# Minibinder substitutions against a DUF1857-domain protein

A lone tryptophan, set on a strand beside two phenylalanines, marks this site on a DUF1857-domain-containing protein from Clavicipitaceae. Loops and a helix bearing charged side chains border the aromatic patch.

Target sequence: MPTINVAATVPINPPNTTPLTHGQVWAGLRRKIRTPRDFVPVIKNCDIISDENGLVSRRVVFEGGKTVMETCREYAPNRIHFTVDDGSEVQNVISLGQDGNLYLTYSFSWKLEGVVDGGETFQEEEAKNQNMAIAAVTKSIEAIREMVADGRIQ

Starting minibinder, 89 residues: MTAEEIFELMEEVAEDDSLDDEDKAIEAIARVLREDPDVSAETFAKAARALSKTGKGFFGVLFAFSMGLSDEEAAEILLEYVRKEEAEQ

Computed backbone of the complex, before any changes:
């Protein structure tokens, strides 16, 4: 079963934006674990099965009924590791660059059934997932900015 | 609608420079649903994949919310989301 590995990094505070602090971004990522619909509108519901000692088990139901089970391990203050029930993995990382700026990185390992390693279909899936990875990080930062602006995140 | 008809409609929306990519995706889905409320996820996904091969960039935006899912699964979620939005008006 082939695995697609992609990662995307976006500066948290590009020019001409109100600066987000490390703590605000971290609070946003923790909110994404527990209230993911605020970040991904097609999520119909999220049930928190357990939330203790930095480990969150959740059930995410998408519009149309697709259900995904995930375990989210928090490595406060800067990293979250998601394990999906199909064996796929995601990491969210807040990092400090050599330039002194904050960056948000998402990395993904997706398990794909029915895809031939190294074929044209695999390359198309890889490109698709790379574009989606960039969009996912970008949309998360935008959502966090909105939540800070309207007081949902202090 | 056939996948070809959907592709042509989506291509038309993709070329509308007044919309950002997310708005293009939602508008394309809404137009398809207004023409064919019962369109299958399989048929829609085939058209979206075909558009992606043309370099329009539209495909990535269409499935940005459903990373890690098959094209058909992502299409089903997006179609249902827009159907629900349309029904609530």
């Amino acid at each position: 079963m082939p695995t697609i590995n992609v990662a995307a990094t976006v500066p948290i505070n590009p020019p001409n934006t109100t600066p987000l602090t490390h703590g605000q971004v971290w609070a946003g990522l923790r909110r994404k674990i527990r209230t993911p619909r605020d970040f991904v509108p097609v999520i119909k519901n999220c049930d928190i099965i357990s939330d203790e000692n930095g480990l969150v088990s959740r059930r995410v139901v998408f519009e149309g009924g697709k259900t995904v089970m995930e375990t989210c391990r928090e490595y406060a203050p800067n990293r979250i590791h998601f394990t999906v029930d199909d064996g796929s993995e995601v990491q969210n990382v807040i990092s400090l660059g050599q330039d002194g700026n904050l960056y948000l990185t998402y990395s993904f390992s997706w398990k794909l059934e029915g895809v031939v390693d190294g074929g044209e279909t695999f390359q198309e899936e890889e490109a698709k997932n790379q574009n989606m990875a960039i969009a996912a990080v970008t949309k998360s930062i935008e959502a966090i900015r909105e939540m800070v602006a309207d007081g949902r995140i202090q | 609608m056939t996948a070809e008809e959907i592709f042509e409609l989506m291509e038309e929306v993709a070329e509308d420079d007044s919309l950002d990519d997310e708005d293009k995706a939602i508008e394309a889905i809404a137009r398809v649903l207004r023409e064919d409320p019962d369109v299958s996820a399989e048929t829609f996904a085939k058209a979206a994949r075909a558009l992606s091969k043309t370099g329009k960039g539209f495909f990535g935006v269409l499935f940005a919310f459903s990373m890690g899912l098959s094209d058909e699964e992502a299409a089903e979620i997006l179609l249902e989301y827009v159907r629900k939005e349309e029904a609530e008006q």

All structures and outcomes are model predictions, and experiments might show something different.

The binder initially placed M67 against target F108, W110, M132 and A133, while its fifth helix lay along target V42, F62 and E63. Each variant was made from, and compared with, the working design, meaning the best so far. Substitutions always refer to the binder.

## 1. G68M and I77V

Loop residue G68 grazed target W110 and N129, while I77 in helix 5 packed against target V42, F62 and K66. The pair reduced predicted binding and was dropped. No reliable pose emerged. Methionine may have crowded the loop, or the shorter valine may have underfilled a hydrophobic patch.

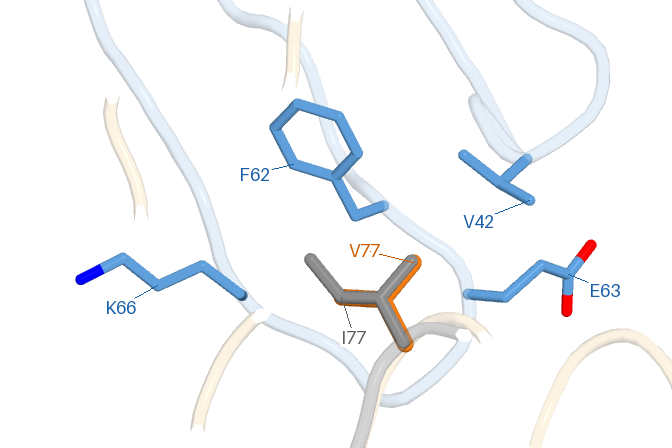
I77V near target V42, F62, E63 and K66, with the old side chain gray, the new one orange and target residues blue. Only one of the repeated predictions is pictured each time, with dashes for its possible hydrogen bonds; the text follows the consensus of the predictions, so the two can differ.

## 2. R49Y and G68L

R49 in helix 3 formed a salt bridge with target E125 but lay near the like-charged K128; G68 brushed target W110 and N129. This variant was predicted to bind far worse and was discarded. Its placement was uncertain, leaving both the lost charge and the bulkier loop as possible causes.

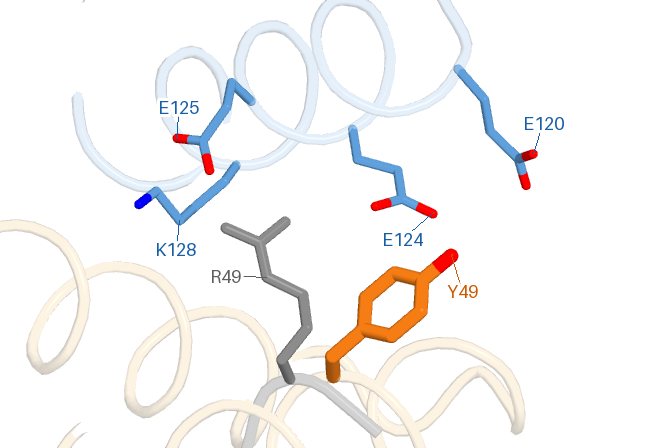
R49Y laid onto the earlier design's pose, near target E124, E125 and K128.

## 3. F65H and D71L

F65 in helix 4 rested on target V40 and V42. D71 in helix 5 paired with target K128, close to the like-charged E125. Together the substitutions were predicted to be highly detrimental, and neither was kept. Without a dependable pose, the cost could not be divided between a more polar ring and a missing salt bridge.

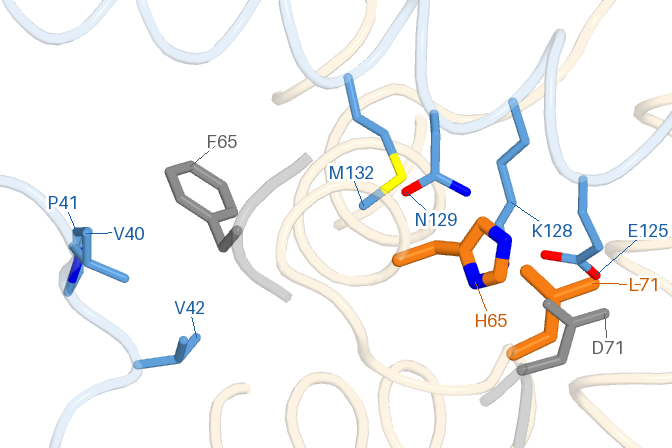
F65H and D71L laid onto the earlier design's pose, near target V40, V42, E125 and K128.

## 4. V61S and S66V

V61 in helix 4 had no steady target contact, and loop residue S66 only skimmed target M132. The pair greatly boosted predicted binding, and this variant became the working design.

S61 hydrogen-bonded to target K139, and V66 packed on target F62. Binder A64 replaced F63 against target M132, while F65 gained target K139 and M67 gained target N129. A hydroxyl beside a lysine and a hydrophobic group beside an aromatic ring both plausibly helped, though neither was tested alone.

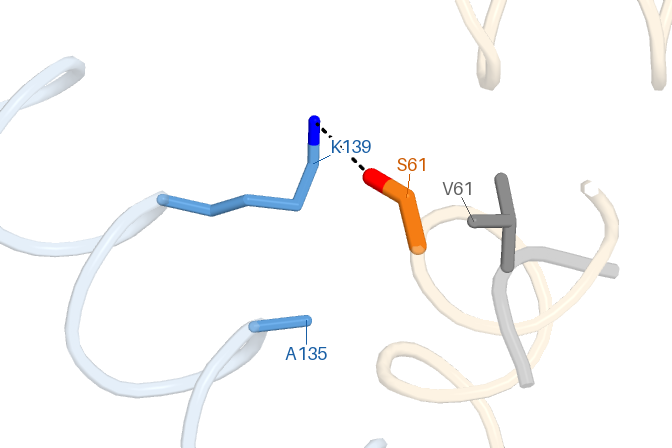
V61S near target A135 and K139.

## 5. G68F and E80A

G68 lightly touched target W110, and E80 in helix 5 lay against target E63 and G64. Modelled binding was far worse, so the working design stood. F68 packed on target V68 and W110, but A80 retained only E63, and binder F65 lost target P41. The ring may have gained its contacts by displacing neighbouring parts of the binder.

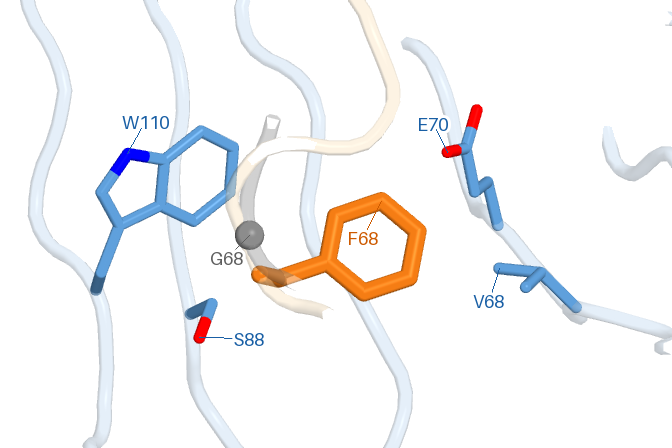
G68F near target V68, E70, S88 and W110.

## 6. S18T and G68F

S18 sat in a loop without steady target contact, while G68 grazed target W110. The combination was predicted to be very harmful and was set aside. T18 made no steady contact, and F68 again met target V68 and W110. Binder A64 lost target M132, and F65 lost target P41 and K139. With so mild a partner substitution, phenylalanine was the likelier cause.

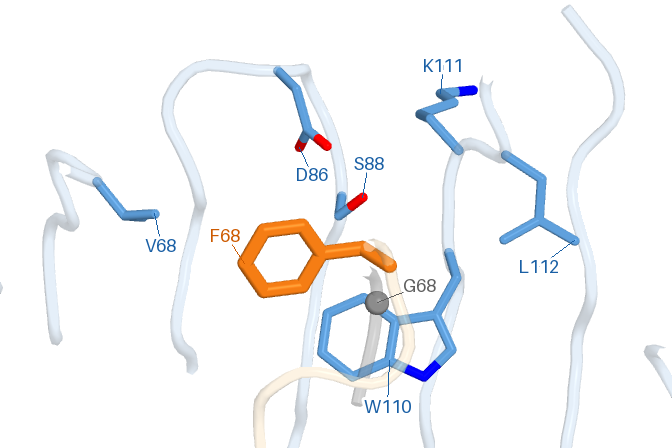
G68F near target V68, D86, S88 and W110.

## 7. K53G and G68F

K53 in helix 3 just reached target E124, as G68 did target W110. Predicted binding fell sharply, and the variant was dropped. G53 had no steady contact, while F68 packed as before. Binder F63 regained target M132, but F65 lost target P41 and I77 lost target K66. Three setbacks sharing G68F suggested that the loop needed glycine's small size or backbone freedom.

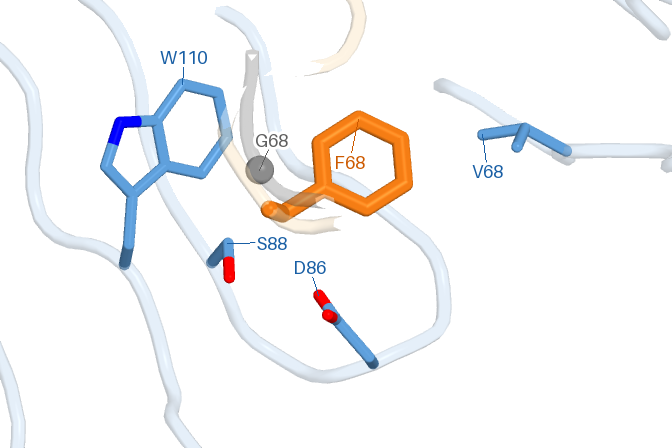
G68F near target V68, D86, S88 and W110.

## 8. E22D and L78F

E22 in helix 2 formed a salt bridge with target K139, and L78 in helix 5 scarcely reached target V42. This variant was predicted to bind better and became the working design.

D22 kept the salt bridge, F78 packed on target V42, and binder L69 gained target F62. Binder A64, I77 and Y81 lost contact with target A136, K66 and P41, respectively. The larger ring may have filled space beside the valine, although the shorter acid could also have contributed.

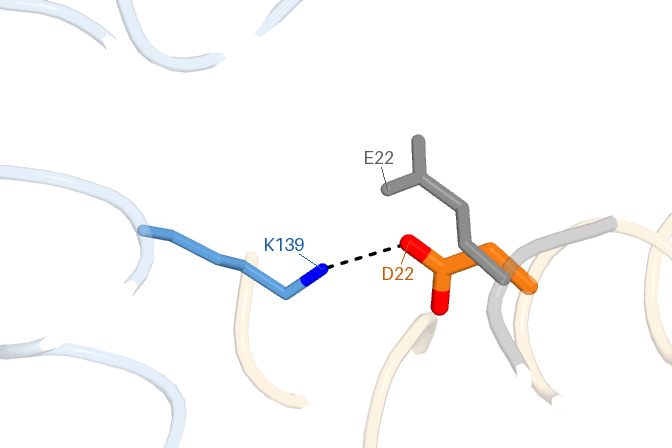
E22D near target K139.

## 9. A64P and V66I

A64 in helix 4 packed on target M132, and V66 on target F62. The pair was predicted to be strongly detrimental and was not kept.

I66 held F62, while P64 shifted to target A135, A136 and K139. Binder F63 gained target P41 and V42, and Y81 regained P41. However, S61 lost its hydrogen bond to target K139, and F65 lost target P41 and K139. Proline, which lacks a backbone amide hydrogen, may have distorted the helix.

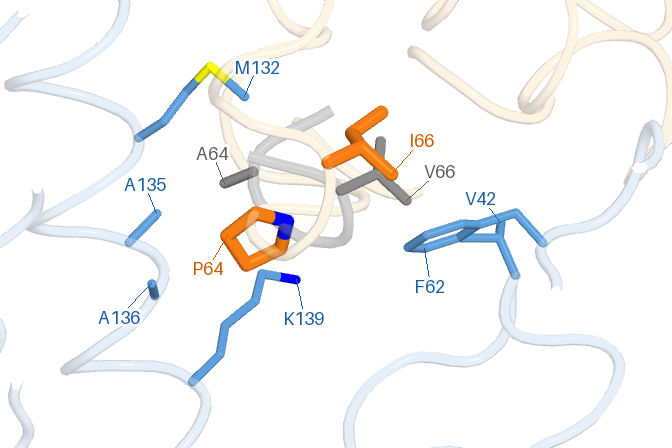
A64P and V66I near target F62, M132, A135, A136 and K139.

## 10. I29T and S52A

Neither I29 in helix 2 nor S52 in helix 3 touched the target steadily. The substitutions lowered predicted binding, leaving the working design unchanged. Both positions stayed off the interface, and binder Y81 gained target P41, so the contacts did not explain the decline. Polar threonine may have weakened the binder's internal packing.

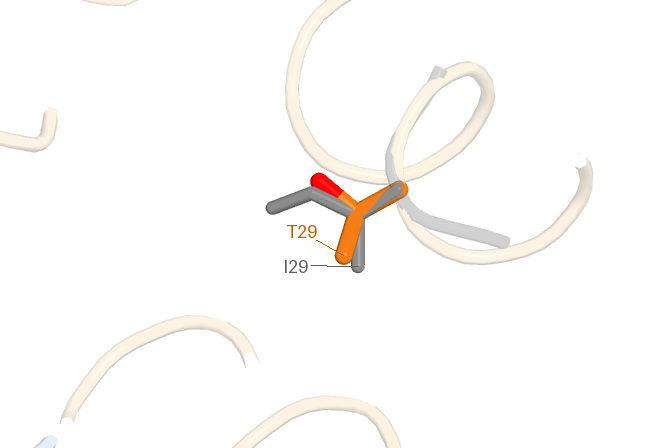
I29T, with no target residue close enough to be drawn.

## 11. F65D and E76R

F65 packed on target V40, P41 and K139, whereas E76 in helix 5 had no steady partner. The variant was predicted to bind about as well and was not adopted. D65 kept V40 and formed a salt bridge with K139. R76 made no steady contact, and binder K84 lost its packing on target E63. The new charge pair may have offset the missing ring.

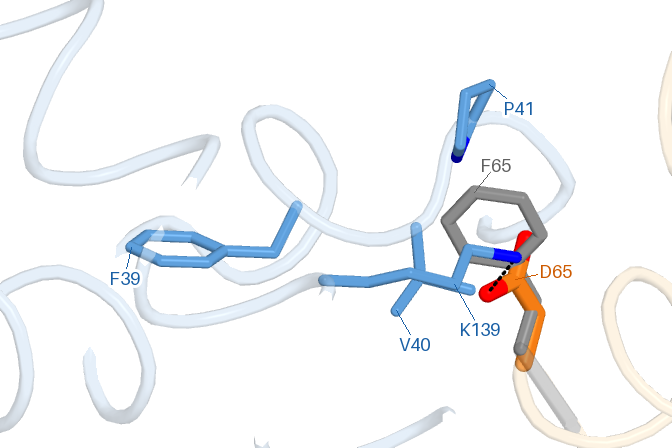
F65D near target F39, V40, P41 and K139.

## 12. S52A and K53G

In helix 3, S52 lacked a steady contact and K53 brushed target E124. The pair was predicted to be roughly neutral, and the working design was retained. Neither new residue engaged the target, while binder Y81 gained target P41. Both positions appeared tolerant, which pointed to I29T as the likelier liability in variant 10.

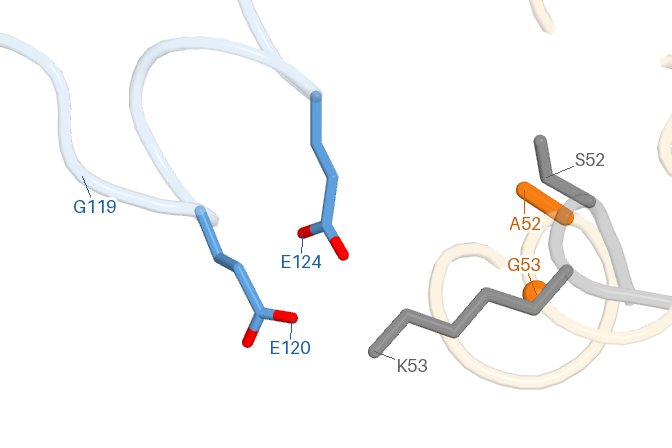
K53G and S52A near target G119, E120 and E124.

## 13. D22M and K53G

D22 formed a salt bridge with target K139, and K53 grazed target E124. Predicted binding dropped steeply, and the pair was discarded. M22 made only glancing contact with K139, and G53 had no steady partner. Because K53G had been tolerated alongside S52A, the lost salt bridge was the probable cause.

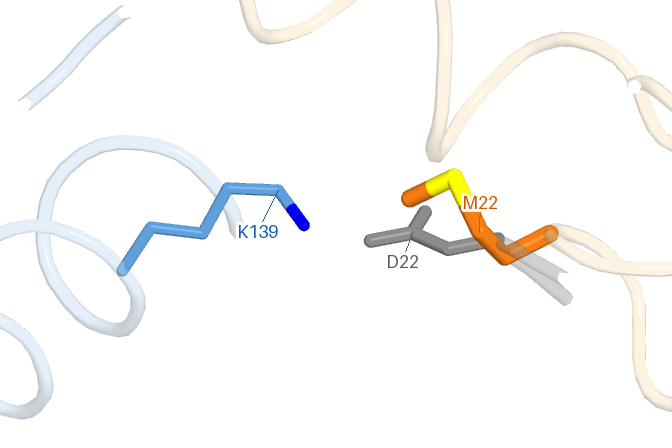
D22M near target K139.

## 14. R49K and E73Y

R49 by now had no steady target contact, while E73 in helix 5 formed a salt bridge with target K66. This variant was expected to bind far worse and was set aside. It gave no trustworthy pose. Since R49K preserved its charge, removing the acid opposite K66 seemed the more likely problem.

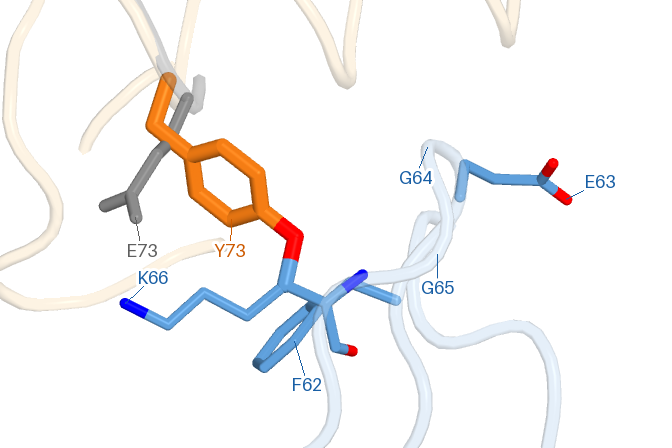
E73Y near target F62, E63, G64 and K66.

## 15. F63L and D71F

F63 in helix 4 skimmed target M132, and D71 paired with target K128. The combination was predicted to be very unfavorable and was not carried forward. L63 packed on M132 and F71 on K128. Binder A64 gained target A135, A136 and K139, while L69 lost target F62. The added packing apparently could not replace the salt bridge, though F63L may have shared the cost.

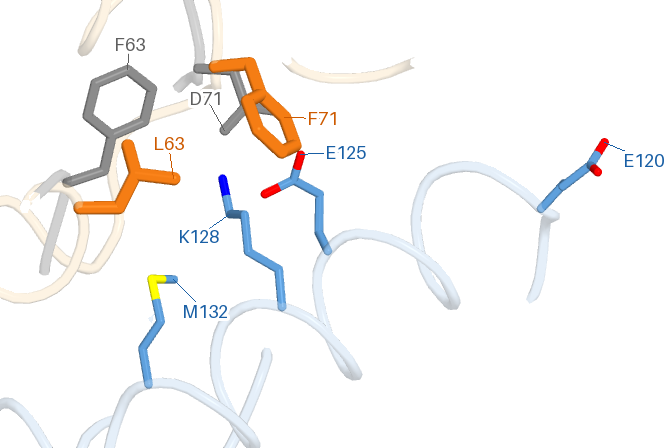
D71F and F63L near target E125, K128 and M132.

## 16. G68E and D71N

G68 lightly touched target W110, and D71 formed its salt bridge with target K128. The substitutions greatly reduced predicted binding, so the working design stood. No reliable pose was found. Glutamate may have put bulk and charge beside the tryptophan, while asparagine removed the charge opposite the lysine.

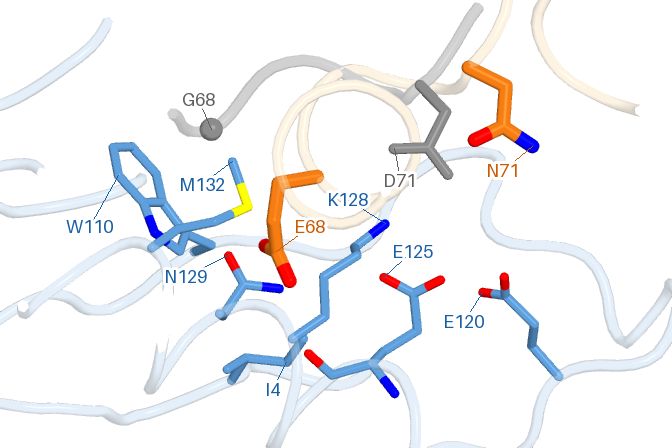
G68E and D71N laid onto the earlier design's pose, near target W110, E125, K128 and N129.

## What the predictions favored

The best design was variant 8, carrying E22D, V61S, S66V and L78F. It was predicted to bind far better than the starting design, with a confidently modelled interface.

Final sequence: MTAEEIFELMEEVAEDDSLDDDDKAIEAIARVLREDPDVSAETFAKAARALSKTGKGFFGSLFAFVMGLSDEEAAEIFLEYVRKEEAEQ

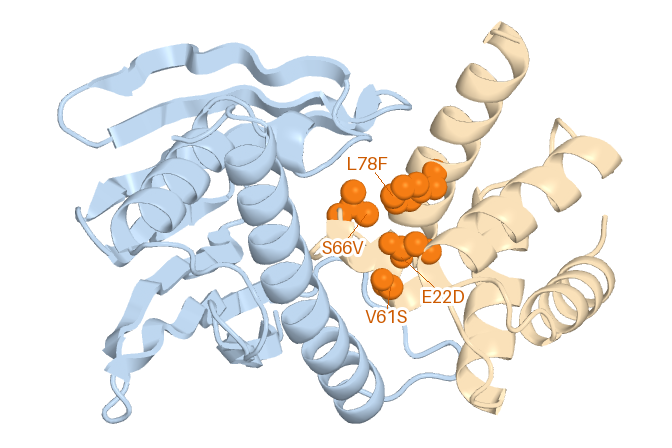
The whole final complex, with the target pale blue, the binder pale orange and side chains that differ from the start as orange spheres.

The predictions favored a hydrophobic center. Binder M67 lay against target F108, W110 and M132, with A64 also on M132. Binder V66, L69 and I77 covered target F62, while I77, F78 and Y81 covered target V42. At the edge, binder E80, Y81 and K84 met target E63, with K84 forming a salt bridge.

Around that center, the predictions favored acids facing the target's lysines: binder 22 opposite K139, 71 opposite K128 and 73 opposite K66. The hydroxyl of binder S61 also engaged K139, and position 65 appeared to accept either phenylalanine or aspartate.

The substitutions to avoid, inferred from paired changes, were those that neutralized these three acids, replaced binder G68, put proline at 64 or made position 29 polar. Added packing often came with weaker predicted binding when it displaced existing contacts or replaced a salt bridge.